# Shaping a minibinder for an HdeA/HdeB family protein

A phenylalanine, flanked by a proline and a lysine, marks this site on an HdeA/HdeB family protein from Betaproteobacteria. All structures and binding outcomes here come from computation rather than experiment.

Target sequence: MRTLLLAVAACFAFHAHAADEPKKPPVTLDFRLEPGKIHEECMKLAKDQAKRFEWTSDTNIDFNVHYHKGQEAFYPFKANNRKAAKARFVADHADEYCWMWIAKKEPATVRGSIK

Starting minibinder: VVLDENGRKRIPIGSARLRRNDDGTIELMVFLYLDIYIDDDGNIRYRYRYNRFFFDDDDEELAREMLRAYQ

Backbone model:
Amino acid sequence: MRTLLLAVAACFAFHAHAADEPKKPPVTLDFRLEPGKIHEECMKLAKDQAKRFEWTSDTNIDFNVHYHKGQEAFYPFKANNRKAAKARFVADHADEYCWMWIAKKEPATVRGSIK
Amino acid sequence: VVLDENGRKRIPIGSARLRRNDDGTIELMVFLYLDIYIDDDGNIRYRYRYNRFFFDDDDEELAREMLRAYQ
């Protein structure tokens, strides 16, 4: 029965320390896009890790959150032809998730955060 | 179900559901795909891949716009 207690303690300690990247500070968004250009903010998230994002733009832009599996891309969030979006995103699995902004026919100044 | 050479299959879904939670937040569930695989014991397992988005009450228009994009 000593072995069971040790195994449980080791599992919790290992999971707590080894599962995630070091916590990063909030990402501040403040950038200018020329027409047709993109900006990406990519980050590794653990399963069930949440990120709150918000942004505004002075012109309409296309926006998504995506990740890749091999050559396929998956887009859990799309907000096209908008000047603002905000939500809290929760990752269902560990992966690298990318927030992408795409300027359309007009230049765009985008401000906000990912926390 | 026909699995690939590695005992796996991925089925795209591309749908969403929206609900209002008891705390007043609006939850959008976006279902992207279903993974089917054979585990080490030989059992067929199913894993739905979906992401959840939570909107404050004043963002219901955005949440419903996203729901429409998956219809």
């Amino acid at each position: 029965m000593r072995t069971l207690l040790l195994a449980v303690a080791a599992c919790f300690a290992f999971h707590a320390h080894a599962a995630d990247e070091p916590k990063k500070p909030p990402v501040t968004l403040d950038f200018r896009l020329e027409p047709g250009k993109i900006h990406e903010e990519c980050m590794k998230l653990a399963k069930d890790q949440a990120k709150r994002f918000e942004w505004t733009s002075d012109t309409n832009i296309d926006f998504n959150v995506h990740y890749h599996k091999g050559q396929e891309a998956f887009y859990p969030f799309k907000a096209n032809n908008r000047k603002a979006a905000k939500a809290r995103f929760v990752a269902d699995h560990a992966d690298e998730y990318c927030w992408m902004w795409i300027a359309k026919k007009e230049p765009a100044t985008v401000r906000g955060s990912i926390k | 179900v026909v699995l690939d050479e590695n005992g796996r299959k991925r089925i795209p879904i591309g749908s969403a559901r929206l609900r209002r939670n008891d705390d007043g937040t609006i939850e959008l569930m976006v279902f992207l795909y279903l993974d089917i695989y054979i585990d080490d014991d030989g059992n067929i397992r199913y894993r739905y891949r979906y992401n959840r988005f939570f909107f404050d009450d004043d963002d219901e228009e955005l949440a419903r716009e996203m729901l429409r994009a998956y219809q």

That phenylalanine is the target's Phe77. Each candidate changes the binder's running best, initially the starting design.

## 1. Ala69 to Gln

Problem: Helix residue Ala69 has no steady target contact. Would a Gln variant outcompete the starting design?

Solution: Yes, it is predicted to, and becomes the running best. Gln69 rests against target Lys78 and hydrogen-bonds to its backbone, probably because it reaches where alanine cannot.

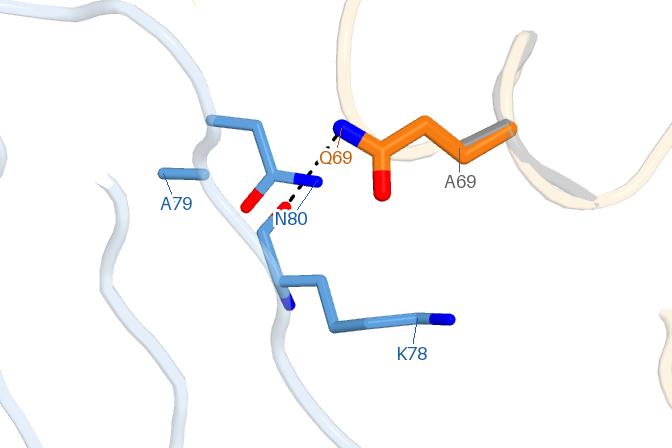
Ala69 to Gln near target Lys78, with the old side chain gray, the new one orange and target residues blue. Each close-up shows one of several predicted models, with close polar atoms joined by dashes; the discussion ignores those that don't recur across predictions.

## 2. Met66 to Gln

Problem: Helix residue Met66 lies against target Phe77. Is Gln predicted to bind better?

Solution: Yes, predicted better, and the change stays. Gln66 keeps that contact and hydrogen-bonds to target Lys78's backbone, so its amide seems to add an anchor without sacrificing packing.

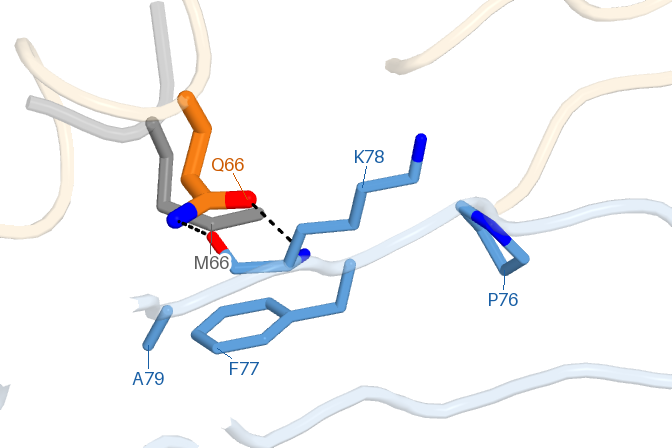
Met66 to Gln near target Phe77 and Lys78.

## 3. Glu61 to Arg

Problem: Helix residue Glu61 forms a salt bridge with target Arg82. Is Arg bad news for binding?

Solution: Yes, predicted binding suffers badly, so Glu61 stays. Arg61 finds no steady partner, and bridges to target Glu72 and Lys86 also vanish. Like charges probably repel here.

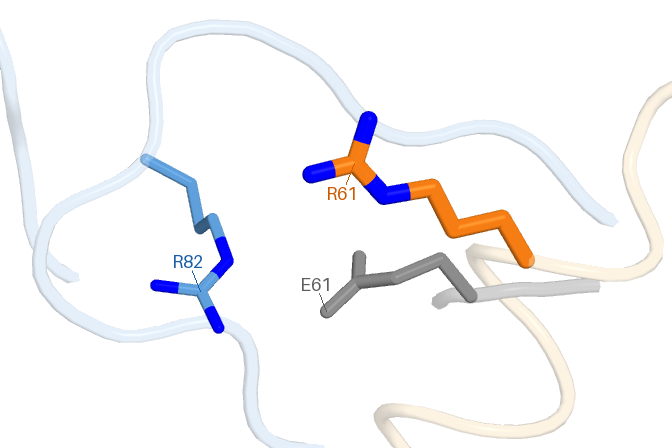
Glu61 to Arg near target Arg82.

## 4. Glu65 to Ala

Problem: Glu65, a helical turn along, also bridges to target Arg82. What happens with Ala?

Solution: Predicted binding stays put, as does the running best. Ala65 only grazes Arg82, but Glu61 may satisfy that charge alone.

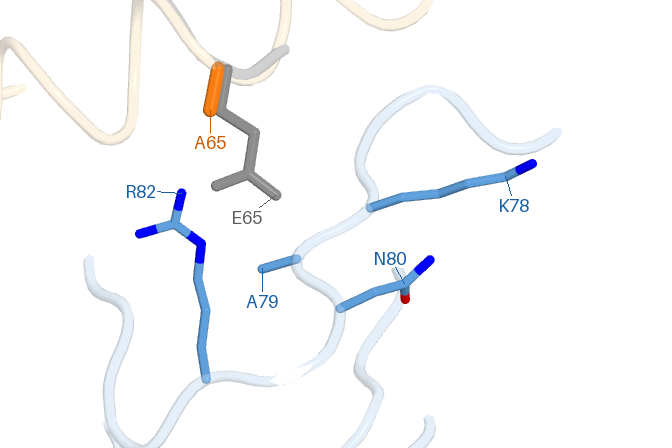
Glu65 to Ala near target Arg82.

## 5. Phe53 to Met

Problem: The binder's Phe53, on strand 4, meets the target's Phe53, Pro76, Phe77 and Phe89. What outcome is expected with Met?

Solution: Likely comparable, and the change is dropped. Met53 retains Phe77 and Phe89, suggesting that a flexible hydrophobic chain can substitute for the ring.

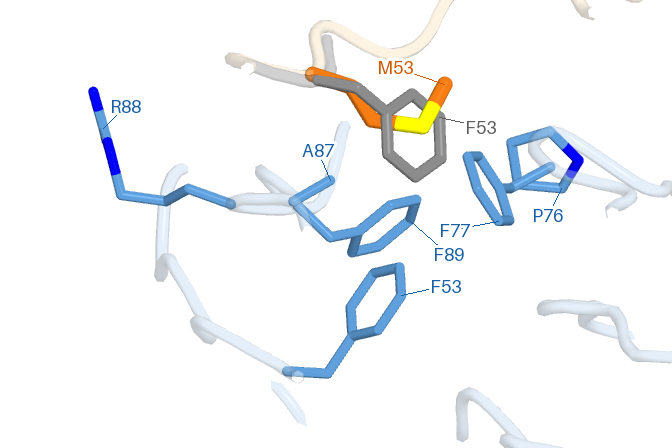
Binder Phe53 to Met near target Phe77 and Phe89.

## 6. Tyr50 to His

Problem: Tyr50, on strand 4, hydrogen-bonds through its backbone to target Asp92. Would His outcompete it?

Solution: Plausibly not; they are predicted to be evenly matched, and Tyr50 stays. The bond survives, presumably because it needs no particular side chain.

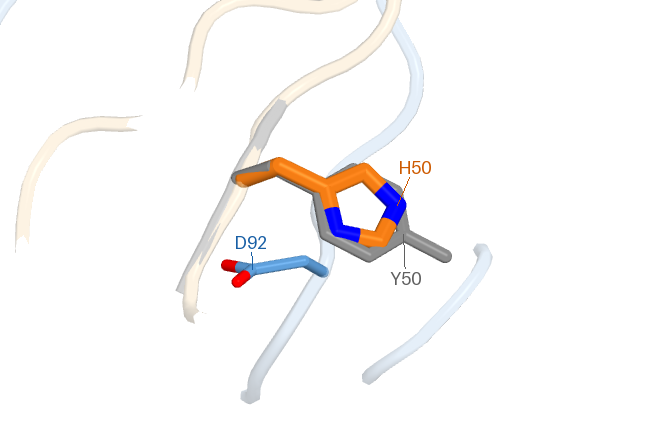
Tyr50 to His near target Asp92.

## 7. Tyr70 to Met

Problem: Helix residue Tyr70 brushes target Tyr75 and Pro76. Is Met predicted to bind better?

Solution: No, predicted comparable, so Tyr70 remains. Met70 just skims Tyr75, apparently exchanging one marginal contact for another.

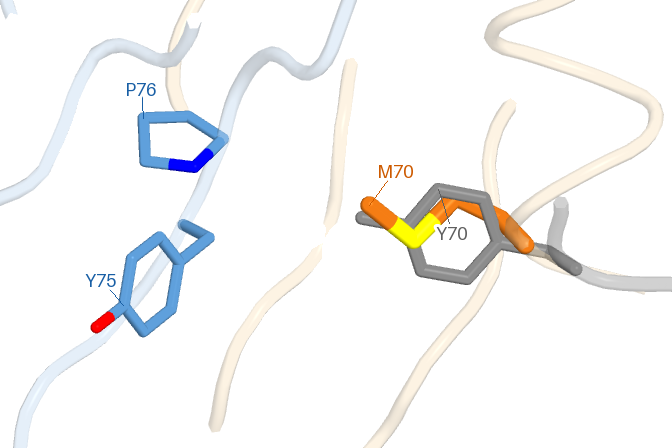
Tyr70 to Met near target Tyr75 and Pro76.

## 8. Leu32 to Ile

Problem: Leu32, on strand 3, touches target Tyr67, Phe74 and Pro76. Is Ile bad news?

Solution: No, the prediction is neutral, and Leu32 stays. Ile32 loses Tyr67 but keeps Phe74 and Pro76, which may be hydrophobic contact enough.

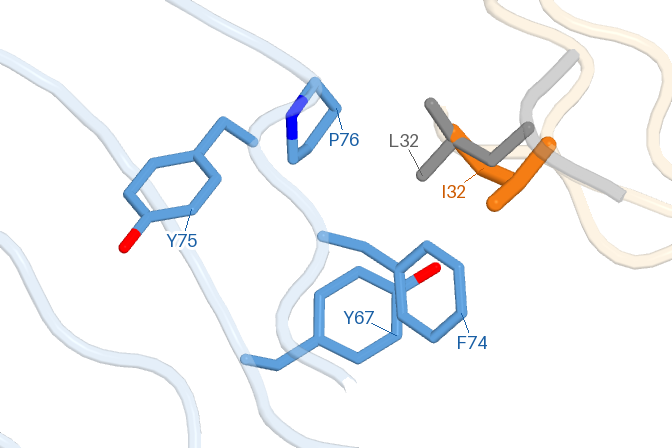
Leu32 to Ile near target Tyr67, Phe74 and Pro76.

## 9. Arg52 to Phe, Phe55 to Trp

Problem: On the binder's strand 4, Arg52 touches target Val90 and pairs backbones with it, while Phe55 meets target Phe77 and Ala87. What happens with Phe52 and Trp55?

Solution: Predicted binding drops sharply, and both are discarded. The binder has no reliable placement. Tryptophan may crowd the interface, but either change could be responsible.

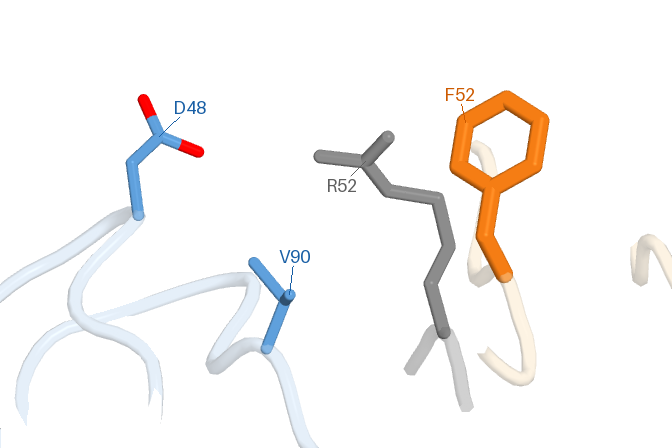
Binder Arg52 to Phe near target Asp48 and Val90, overlaid on the earlier design's pose.

## 10. Phe55 to Tyr, Asp59 to His

Problem: Phe55 meets target Phe77 and Ala87, and loop residue Asp59 bridges to target Lys86. What is expected with Tyr55 and His59?

Solution: Likely severe impairment, so neither is kept. The docking becomes uncertain. A hydroxyl in a nonpolar patch or the missing negative charge could explain it.

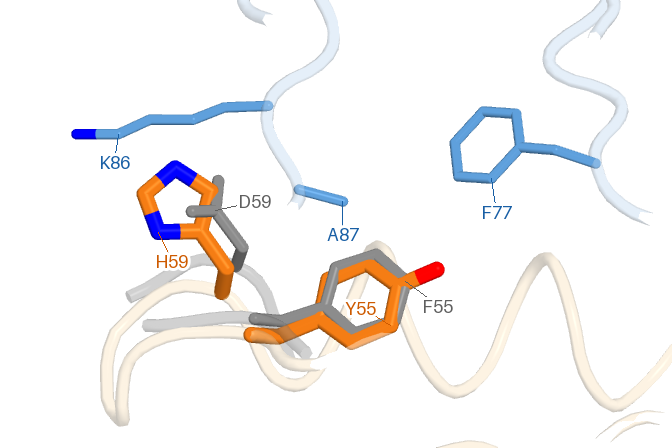
Phe55 to Tyr and Asp59 to His near target Phe77, Lys86 and Ala87.

## 11. Val30 to Ile, Leu62 to Thr

Problem: Val30, on strand 3, touches target Pro76; helix residue Leu62 nestles among target Phe77, Arg82 and Ala85. Would Ile30 with Thr62 outcompete the running best?

Solution: No, it is predicted to lose heavily and is set aside. No dependable arrangement emerges. Threonine may be too short and polar, though its effect is not isolated.

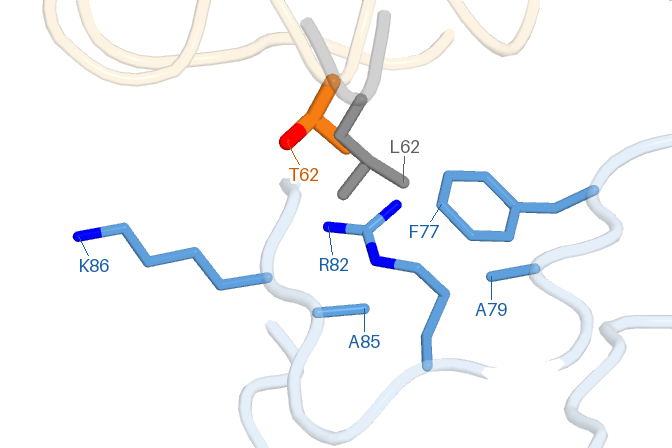
Leu62 to Thr near target Phe77, Arg82 and Ala85.

## 12. Phe53 to Asp, Leu62 to Trp

Problem: Binder Phe53 and Leu62 both contact target Phe77 and its surroundings. Is a variant with Asp53 and Trp62 predicted to bind better?

Solution: No, predicted far worse, and both are dropped. Its position on the target is unresolved. Charge among aromatic rings and excess bulk at 62 are both plausible causes.

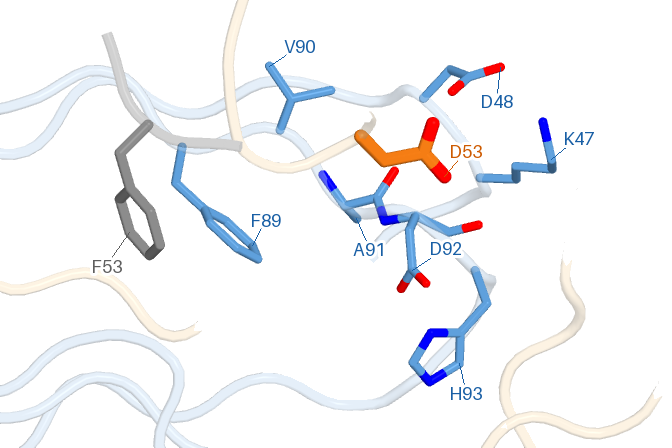
Binder Phe53 to Asp with target Phe89, Val90 and Asp92, overlaid on the earlier design's pose.

## 13. Leu62 to Val

Problem: Leu62 sits against target Phe77, Arg82 and Ala85. Is Val, on its own, bad news?

Solution: Yes, predicted binding suffers greatly, so Leu62 stays. Again no trustworthy complex appears. Valine is hydrophobic too, so leucine's length and shape seem to matter, consistent with the Thr and Trp candidates.

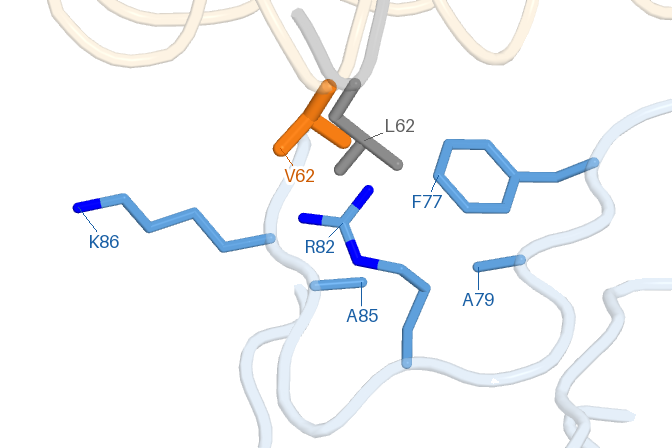
Leu62 to Val near target Phe77, Arg82 and Ala85.

## 14. Arg49 to Val, Asn51 to Ala

Problem: On strand 4, Arg49 grazes target Asp92 and His93, while Asn51 touches target Pro76 and Phe89 and hydrogen-bonds to Asp92. What happens with Val49 and Ala51?

Solution: Predicted binding goes up, making this the running best. Val49 makes only glancing contact, Ala51 keeps Pro76, and binder Arg47 now bridges to Asp92. Smaller side chains may let the strand settle, though neither earns separate credit.

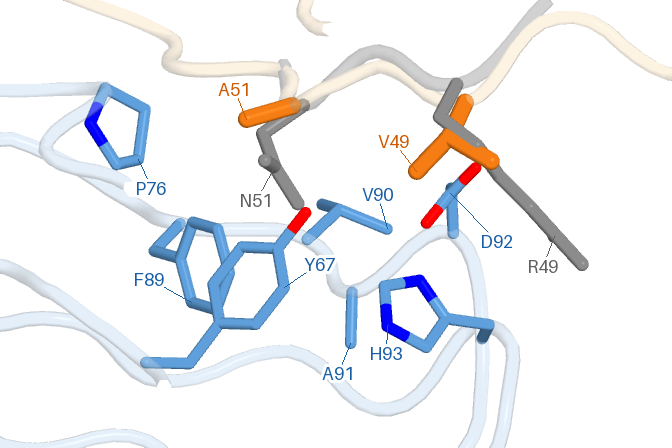
Arg49 to Val and Asn51 to Ala near target Pro76, Asp92 and His93.

## 15. Val49 to Leu, Ala51 to Gln

Problem: Val49 brushes target Tyr67, Asp92 and His93, and Ala51 touches target Pro76. What is expected with Leu49 and Gln51?

Solution: Likely far weaker binding, so both are dropped. Leu49 grazes Asp92, while Gln51 adds target contacts, including hydrogen bonds to Asp92 and Tyr97. Yet binder Arg47 loses its bridge, so the added bulk may displace more useful interactions.

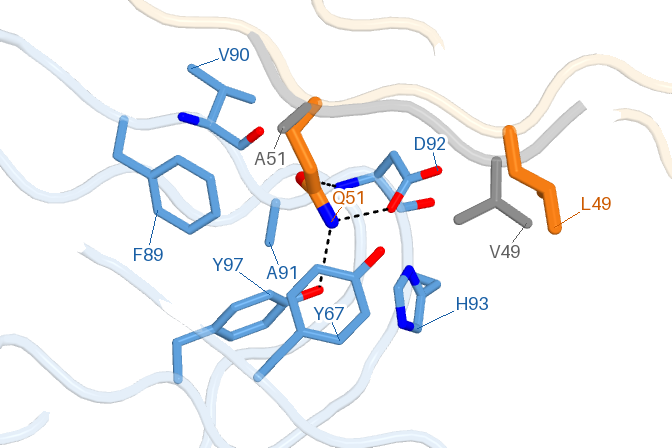
Val49 to Leu and Ala51 to Gln near target Tyr67, Asp92 and Tyr97.

## 16. Phe53 to Tyr, Asp58 to Gln

Problem: Binder Phe53 sits among the target's aromatic rings, and loop residue Asp58 bridges to target Lys86. Would Tyr53 with Gln58 outcompete the running best?

Solution: No, it is predicted to lose by a wide margin, and neither stays. The binder cannot be placed reliably, perhaps because of a buried hydroxyl, the lost charge or both.

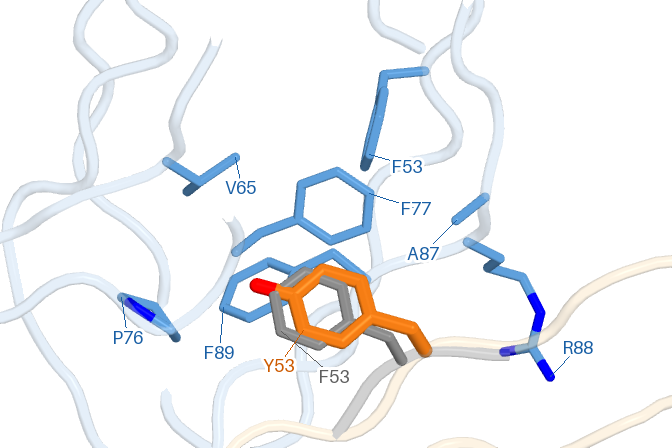
Binder Phe53 to Tyr near target Phe53, Phe77 and Phe89.

## 17. Leu32 to Met, Tyr50 to Ile, Leu67 to Phe

Problem: Leu32 touches target Tyr67, Phe74 and Pro76; Tyr50 leans on target Asp92; and Leu67, on the binder's helix, has no steady target contact. Is the triple change predicted to bind better?

Solution: Yes, predicted better, and all three stay. Met32 keeps Phe74 and Pro76, Ile50's backbone hydrogen-bonds to Asp92, and Phe67 remains clear of the target. Binder Arg10, Tyr33 and Val49 gain contacts, suggesting a better overall seating that no single change can claim.

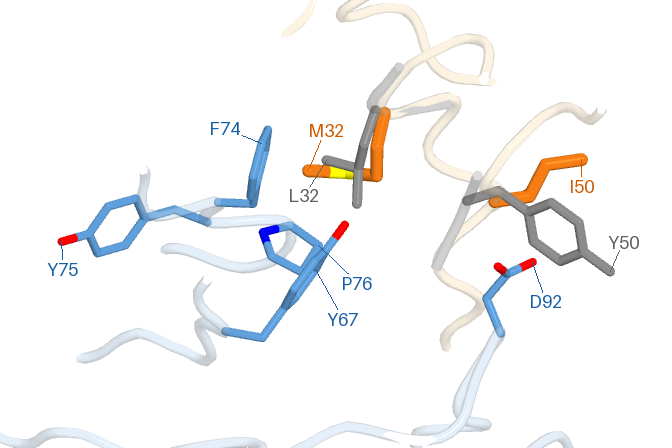
Leu32 to Met and Tyr50 to Ile near target Phe74, Pro76 and Asp92.

## What the predictions favor

Candidate 17 is the overall best, with a confidently modelled interface and far better predicted binding than the start. It carries Met32, Val49, Ile50, Ala51, Gln66, Phe67 and Gln69.

Final minibinder: VVLDENGRKRIPIGSARLRRNDDGTIELMVFMYLDIYIDDDGNIRYRYVIARFFFDDDDEELAREQFRQYQ

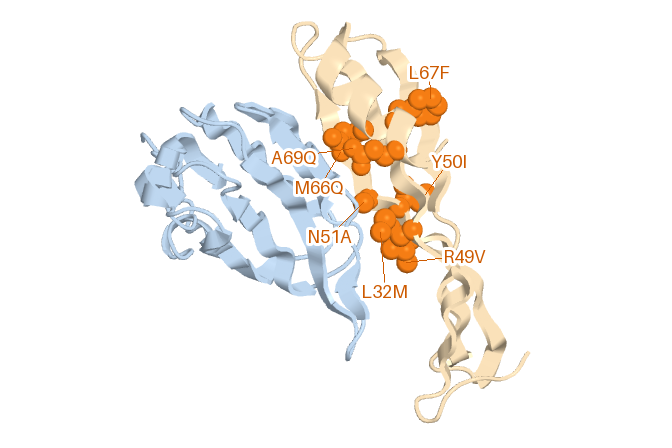
The final complex, with the target pale blue, the binder pale orange and side chains differing from the start as orange spheres.

The predictions favor a strand whose positions 52 and 54 pair backbones with target Val90 and Arg88, with hydrophobic side chains around target Phe77: Phe or Met at binder position 53, Phe at 55 and Leu at 62. Glutamines at 66 and 69 suit the backbone of target Lys78. Acidic residues at 58, 59 and 61 complement target Lys86 and Arg82, and small residues at 49 and 51 do well together. Positions 32, 50, 65 and 70 tolerate the replacements tried.

The clearest things to avoid are a positive charge at 61 and a shorter side chain at 62. On the less certain evidence of paired changes, the predictions also discourage polar or bulkier groups at 53 and 55, removing the loop's negative charges, and enlarging 49 and 51.